# Designing a minibinder for a DUF4259 domain-containing protein

Our target is a DUF4259 domain-containing protein from Sphingomonadales.

Target sequence: MGAWGSKFDENDDAADWLDEFESSPNWLSVDAALDLGEDYVEAPEASIVLAACEVVAAGLGNASPQLSETVVAWAKANSTDAAQRKSAAKHAAERVRDDSELQELWSEAEEFSEWQRHVDETISRL

Starting binder: RRREILVSKEARAARKRAMDMVRSGRSEAEVKGYMRAAFAELGMSEEDFQSYFESMAPLQALLRRERRQ

This is the structural model for those sequences.
Amino acid sequence: MGAWGSKFDENDDAADWLDEFESSPNWLSVDAALDLGEDYVEAPEASIVLAACEVVAAGLGNASPQLSETVVAWAKANSTDAAQRKSAAKHAAERVRDDSELQELWSEAEEFSEWQRHVDETISRL
Amino acid sequence: RRREILVSKEARAARKRAMDMVRSGRSEAEVKGYMRAAFAELGMSEEDFQSYFESMAPLQALLRRERRQ
Repeated sequence: MGAWGSKFDENDDAADWLDEFESSPNWLSVDAALDLGEDYVEAPEASIVLAACEVVAAGLGNASPQLSETVVAWAKANSTDAAQRKSAAKHAAERVRDDSELQELWSEAEEFSEWQRHVDETISRL
Repeated sequence: RRREILVSKEARAARKRAMDMVRSGRSEAEVKGYMRAAFAELGMSEEDFQSYFESMAPLQALLRRERRQ
């Protein structure tokens, strides 16, 4: 997992996913990201979950200022679809926060509490 | 600027490849050598690279885990 910060878009996997999402926004990509199943969640998938959760939060009217204006506008225009994904997004983000390779890797860093705060803040807007 | 290098698409690709190298069992020396060359090509000084490499928490954690195996 490559990163330059602990916020949801400050890693390579989320940044690449968000770039692709912005070029062709759709709920299928969000649903695929949030569908974790019972298998161990690896860090790239976990990072993408948090990015997809931010798209849902934007559709609920609670967008992060770091999410692109294009994505925010699209999500808000599709707010009913975002609302249908609220529960799945919250559960997926909690899974990433509590039981994922991403959490395990961050737990070894000085920035762990900062990362936890960012994830909890994302969850609070779902 | 150092921050602009770190967020560039080229730096993102290099870090993702470095993580793949770690997961596939490449040594820390091989991974560090790859990253050093990639970031030098992007204009990062050796001093800044050393500081950055040591501070990249998820990569360092993954390197520690793979060495235990």

Every structure and binding outcome here comes from prediction, and none from measurement.

## Met56→Ile and Ala61→Asn

We begin with two binder replacements, Met56→Ile in a loop and Ala61→Asn in helix 5, and predicted binding is essentially unchanged. Neither design docks convincingly, so we have no contacts to compare. The start remains our best so far, the incumbent.

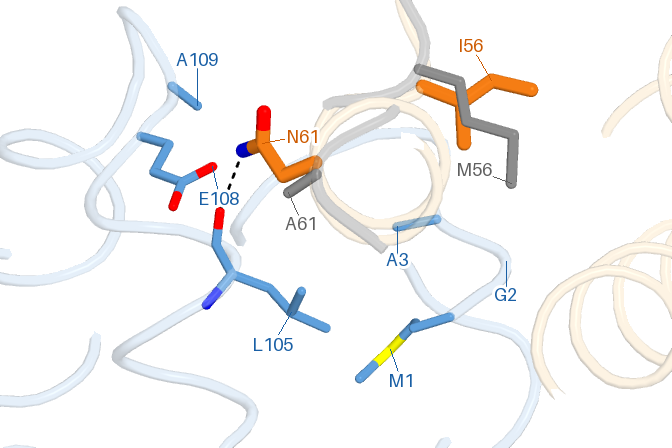
Met56→Ile and Ala61→Asn near target Gly2, Leu105 and Glu108, with old side chains gray, new ones orange and target residues blue. These views use one predicted model apiece and draw its polar contacts as dashes; the discussion ignores those that don't recur across predictions.

## Arg15→Lys

With Arg15→Lys, in helix 2, the mutant is predicted to bind worse. Lysine keeps the charge but offers fewer hydrogen bonds, though without a reliable pose we cannot say whether that matters.

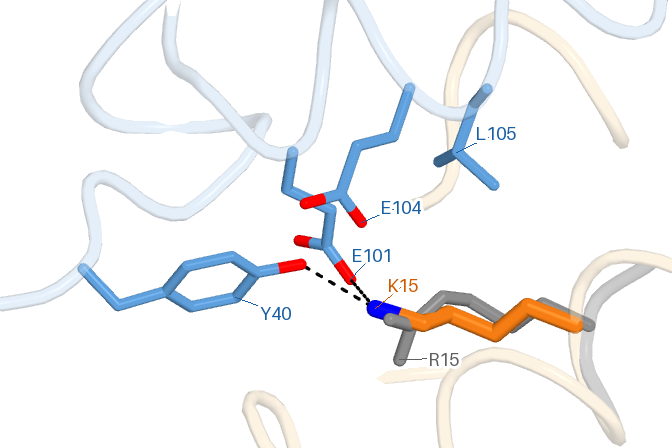
Arg15→Lys, with the old binder laid onto the new pose, near target Tyr40, Glu101, Glu104 and Leu105.

## Tyr52→Leu

Now take Tyr52→Leu, in helix 4. This mutant is predicted to bind better and becomes the incumbent. We gain a credible pose, yet Leu52 makes no consistent contact with the target. Perhaps the smaller side chain helps the binder's own helices settle together.

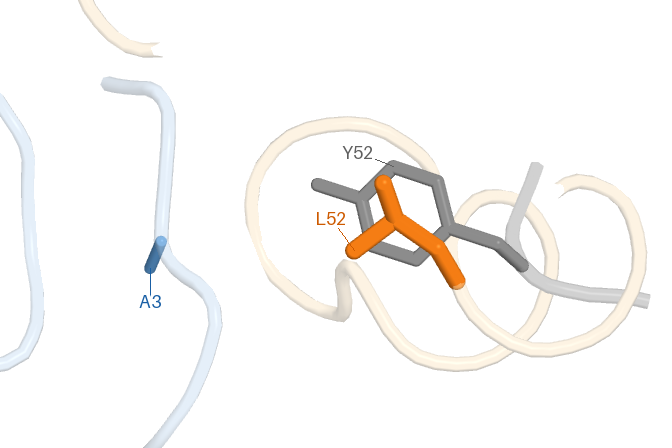
Tyr52→Leu, shown with target Ala3.

## Ala57→Gly and Pro58→Phe

Pairing Ala57→Gly with Pro58→Phe in helix 5 makes predicted binding worse. In the incumbent, Ala57 rests against target Trp106, while Pro58 nestles among target Ala3, Leu105 and Trp106. With both replaced, the pose becomes uncertain, and this mutant alone cannot tell us which is responsible.

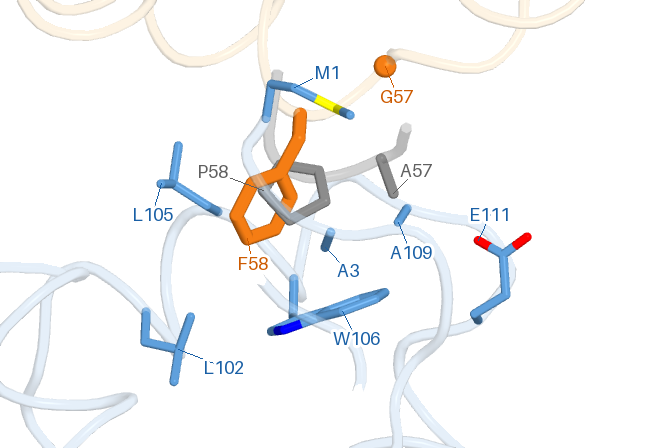
Ala57→Gly and Pro58→Phe near target Ala3, Leu105 and Trp106.

## Pro58→Phe

Pro58→Phe by itself is also predicted to bind worse, so this replacement is enough to unsettle the docking. Phenylalanine is hydrophobic, like the target patch around Leu105 and Trp106, but the site probably prefers proline's compact ring and restrained backbone.

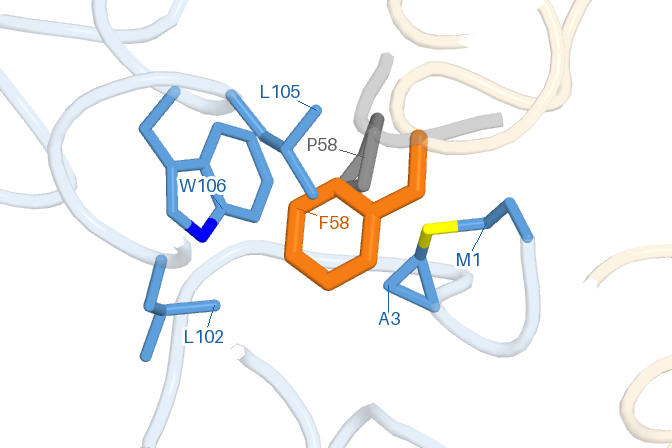
Pro58→Phe near target Met1, Ala3, Leu105 and Trp106.

## Met56→Val

Back in the loop, Met56→Val gives worse predicted binding. The incumbent's methionine lies against target Gly2, whereas the mutant cannot be placed reliably. Short, branched valine may fit poorly here. Isoleucine made no evident difference earlier, but it came with a second replacement and had no settled pose to lose.

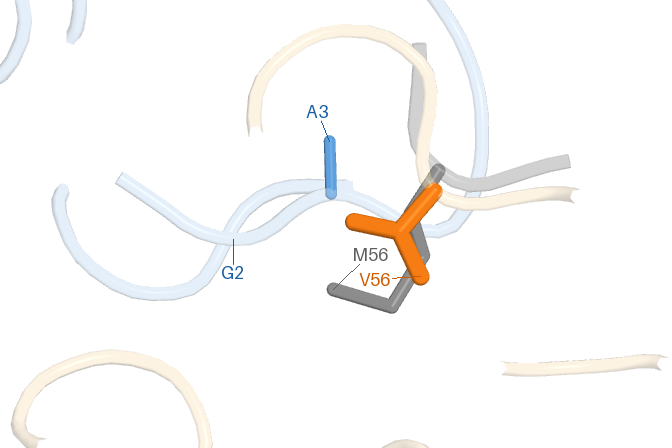
Met56→Val beside target Gly2 and Ala3.

## Arg12→Val and Ala57→Trp

The mutant carrying Arg12→Val and Ala57→Trp is predicted to bind far worse. From helix 2, the incumbent's Arg12 forms salt bridges with target Asp16 and Asp19 and leans on target Asp12 and Ala15. Valine cannot make those bridges, and the new tryptophan may crowd target Trp106. Either could explain why no clear pose survives.

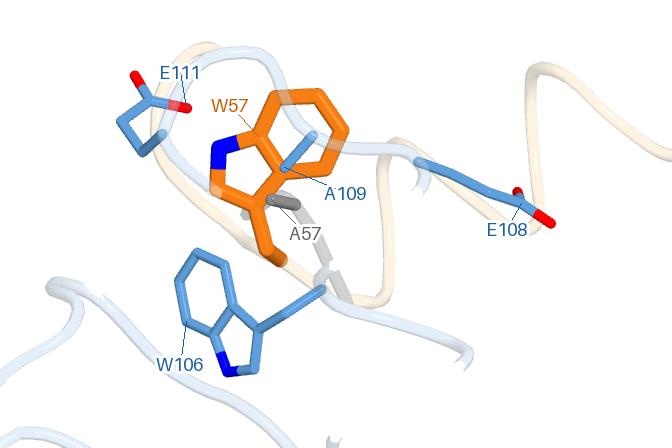
Ala57→Trp near target Trp106, Glu108 and Ala109.

## Arg23→Lys and Ala57→Gly

Combine Arg23→Lys, in helix 2, with Ala57→Gly, and predicted binding stays about level, so we keep the incumbent. The salt bridge from Arg23 to target Glu101 dwindles to a glancing lysine contact. Gly57 only brushes target Trp106 and Ala109, and binder Arg64 loses its bridge to target Glu108. Apparently these losses are tolerable, or something unseen offsets them.

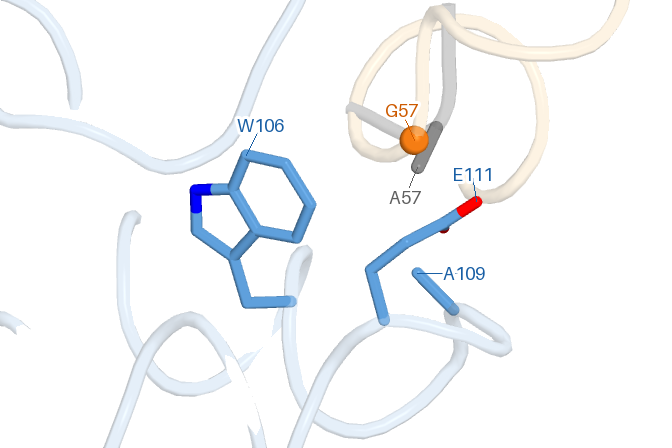
Ala57→Gly near target Trp106, Ala109 and Glu111.

## Arg12→His and Arg65→Met

Predicted binding is far worse with Arg12→His and Arg65→Met, and the docking is no longer dependable. The incumbent's Arg65, in helix 5, pairs with target Glu101 and Glu104, much as Arg12 pairs with the target's aspartates. Methionine is neutral and histidine mostly so, which probably weakens attraction to both acidic patches at once.

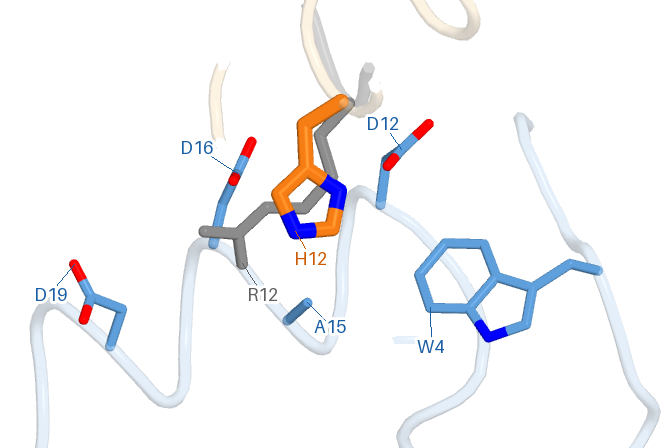
Arg12→His near target Asp12, Ala15, Asp16 and Asp19.

## Arg12→Asp and Lys16→His

Next come Arg12→Asp and Lys16→His, a mutant predicted to bind far worse. Binder Lys16 sits one helical turn from Arg12 and bridges to target Asp13 and Asp16. We have removed two positive charges and aimed a negative one at an acidic surface, so repulsion plausibly contributes to the loss of a defined pose.

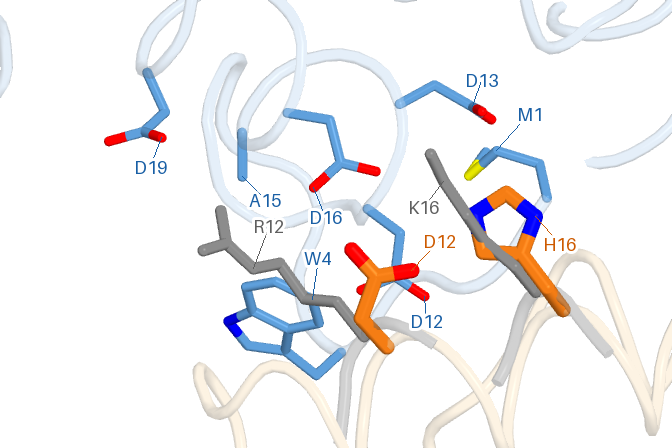
Arg12→Asp and Lys16→His near target Asp12, Asp13, Asp16 and Asp19.

## Arg23→His

On its own, Arg23→His is predicted to bind worse. The bridge to target Glu101 disappears, and histidine finds no lasting contact instead. Lysine also lost the bridge without an overall penalty, so keeping a positive charge nearby may be enough, although Gly57 could have compensated in that mutant.

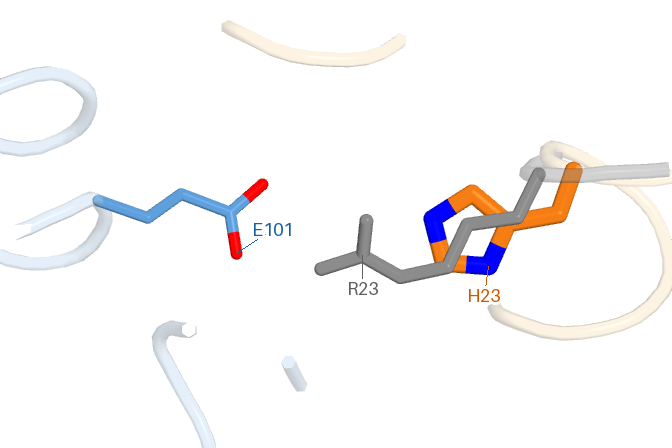
Arg23→His, shown with target Glu101.

## Arg12→Met and Arg15→Lys

Together, Arg12→Met and Arg15→Lys yield far worse predicted binding, with no trustworthy pose. The incumbent's Arg15 lies against target Trp4 and forms a salt bridge with target Asp12, a double role that lysine may fill poorly. Meanwhile, methionine at binder position 12 keeps much of arginine's length but none of its charge.

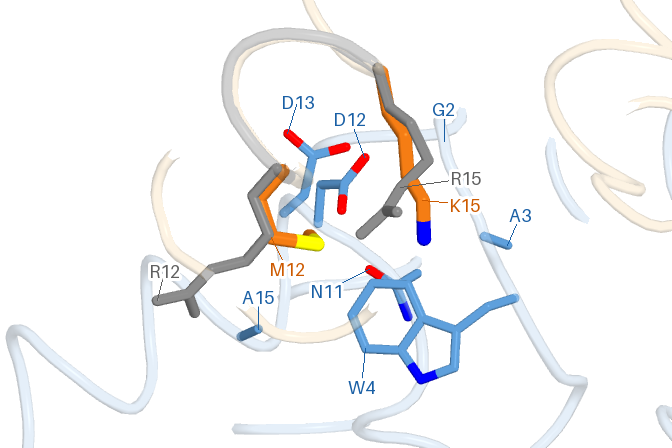
Arg12→Met and Arg15→Lys, with the mutant laid onto the incumbent's pose, near target Trp4, Asp12 and Ala15.

## Lys16→Glu and Ala57→Pro

What about Lys16→Glu with Ala57→Pro? This mutant is predicted to bind far worse, and its placement is uncertain. Glutamate would face target Asp13 and Asp16 with a like charge, while proline could distort the binder's backbone beside target Trp106. We cannot separate the two effects.

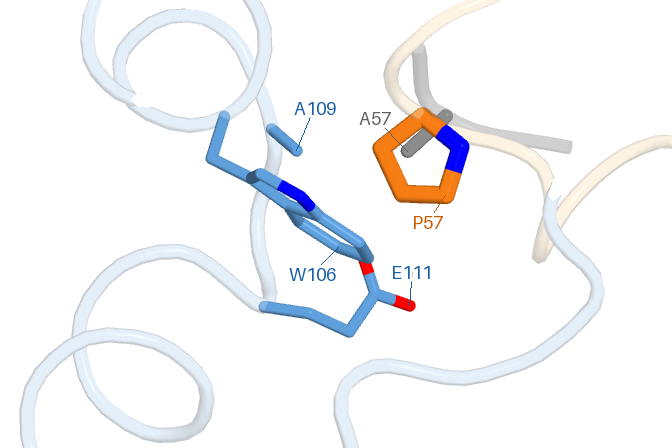
Ala57→Pro near target Trp106, Ala109 and Glu111.

## Arg15→Asn and Arg64→Val

With Arg15→Asn and Arg64→Val, the design is expected to bind far worse. Asparagine is short and neutral, probably a poor substitute against target Trp4 and Asp12. In helix 5, valine cannot reproduce Arg64's hold on both the side chain and backbone of target Glu108. No convincing pose remains.

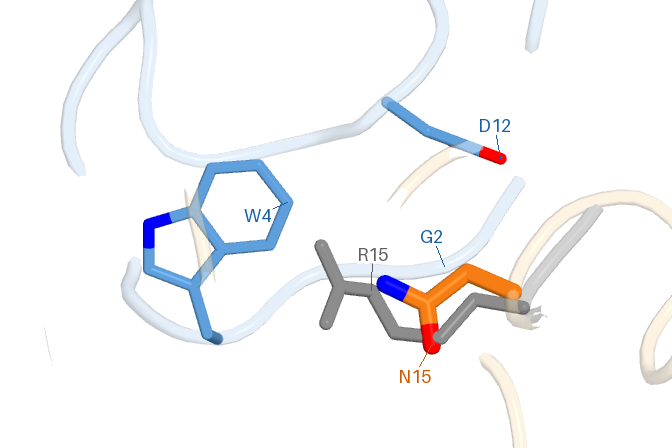
Arg15→Asn near target Gly2, Trp4 and Asp12.

## Lys9→Leu and Ala57→Gly

Lys9→Leu, in helix 2, now joins Ala57→Gly. The mutant is predicted to bind better, and both replacements pass into the new incumbent.

The contacts don't explain the gain. Lys9 only grazed target Asp19, and Leu9 has no regular target partner. Gly57 trades alanine's packing for light touches on target Ala3, Trp106 and Ala109. Binder Lys16 and Arg64 even lose their respective bridges to target Asp13 and Glu108.

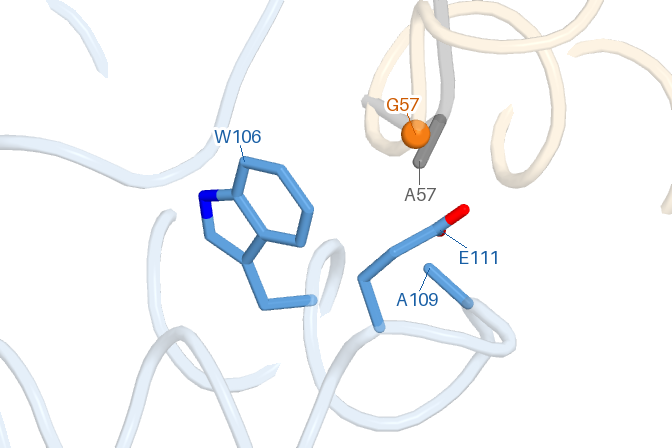
Ala57→Gly, shown with target Trp106, Ala109 and Glu111.

## Arg15→Trp and Arg23→Tyr

Introducing two aromatics, Arg15→Trp and Arg23→Tyr, makes predicted binding far worse and leaves the pose unresolved. In the incumbent, Arg15 fits against target Gly2 and Trp4 and bridges to target Asp12, while Arg23 bridges to target Glu101. Neither ring can supply a salt bridge, and their bulk may add to the trouble.

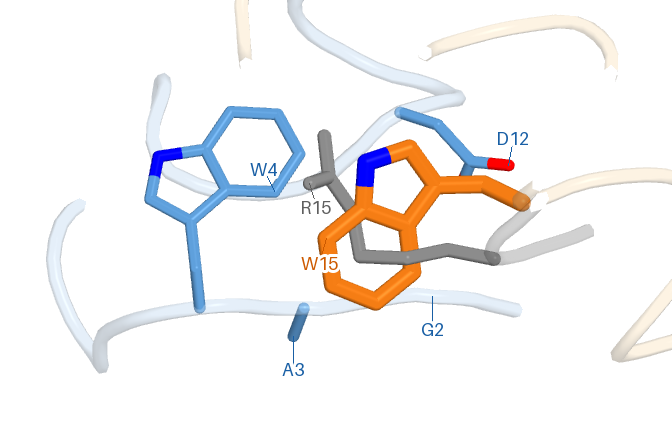
Arg15→Trp near target Gly2, Trp4 and Asp12.

## Val7→Ile and Met19→Val

With Val7→Ile in helix 1 and Met19→Val in helix 2, the mutant is predicted to bind far better and takes over as the incumbent.

The contact changes are modest. Ile7 only skims target Trp4, where Val7 sat against it, and Val19 meets target Met1 just as Met19 did. Binder Pro58 loses its contact with target Leu105. Better packing within the binder is conceivable, but we can neither establish that nor credit one replacement.

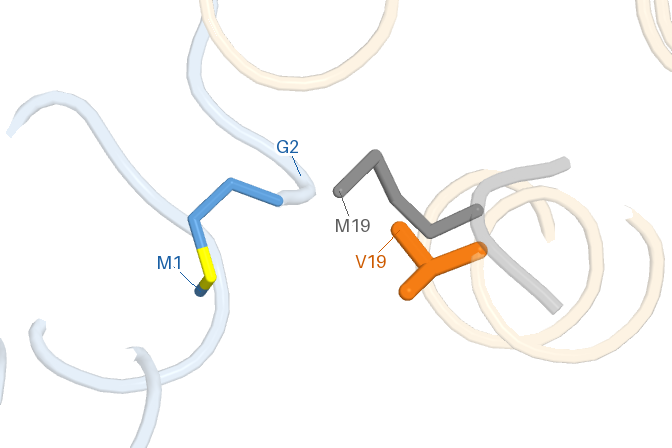
Met19→Val beside target Met1 and Gly2.

## What this target wants from a binder

Our overall best carries Val7→Ile, Lys9→Leu, Met19→Val, Tyr52→Leu and Ala57→Gly. It is predicted to bind far better than the start, with a confidently modelled interface.

Final binder: RRREILISLEARAARKRAVDMVRSGRSEAEVKGYMRAAFAELGMSEEDFQSLFESMGPLQALLRRERRQ

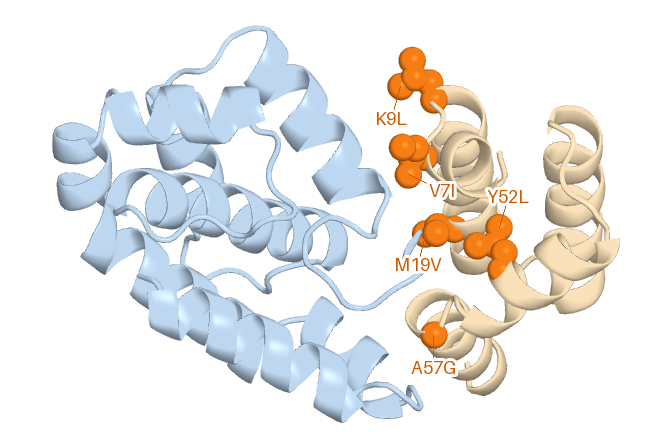
The final complex, with the target pale blue, the binder pale orange and side chains that differ from the start as orange spheres.

The predictions favor long, positive side chains facing the target's two acidic patches. On binder helix 2, Arg12, Arg15 and Lys16 engage target Asp12, Asp13, Asp16 and Asp19, while Arg23 reaches target Glu101. On helix 5, Arg65 pairs with target Glu101 and Glu104. Target Glu108 takes a salt bridge from binder Arg68 and a backbone hydrogen bond from binder Arg64.

Alongside these charges, the models favor nonpolar, mostly compact residues. Binder Val19 meets target Met1, and binder Pro58 fits against target Met1, Ala3 and Trp106. Binder Ala61 and Leu62 cover target Leu105, and the binder's longer Met56 reaches target Gly2. Binder position 57 seems best kept small.

The predictions argue against neutralizing or reversing the charges at binder positions 12, 15, 16 and 23, although most of that evidence comes from paired replacements. They also disfavor phenylalanine at 58 and valine at 56. Each predicted gain leaves those charged residues in place and includes an aliphatic replacement at a position with little or no target contact afterward, so such positions deserve a look too.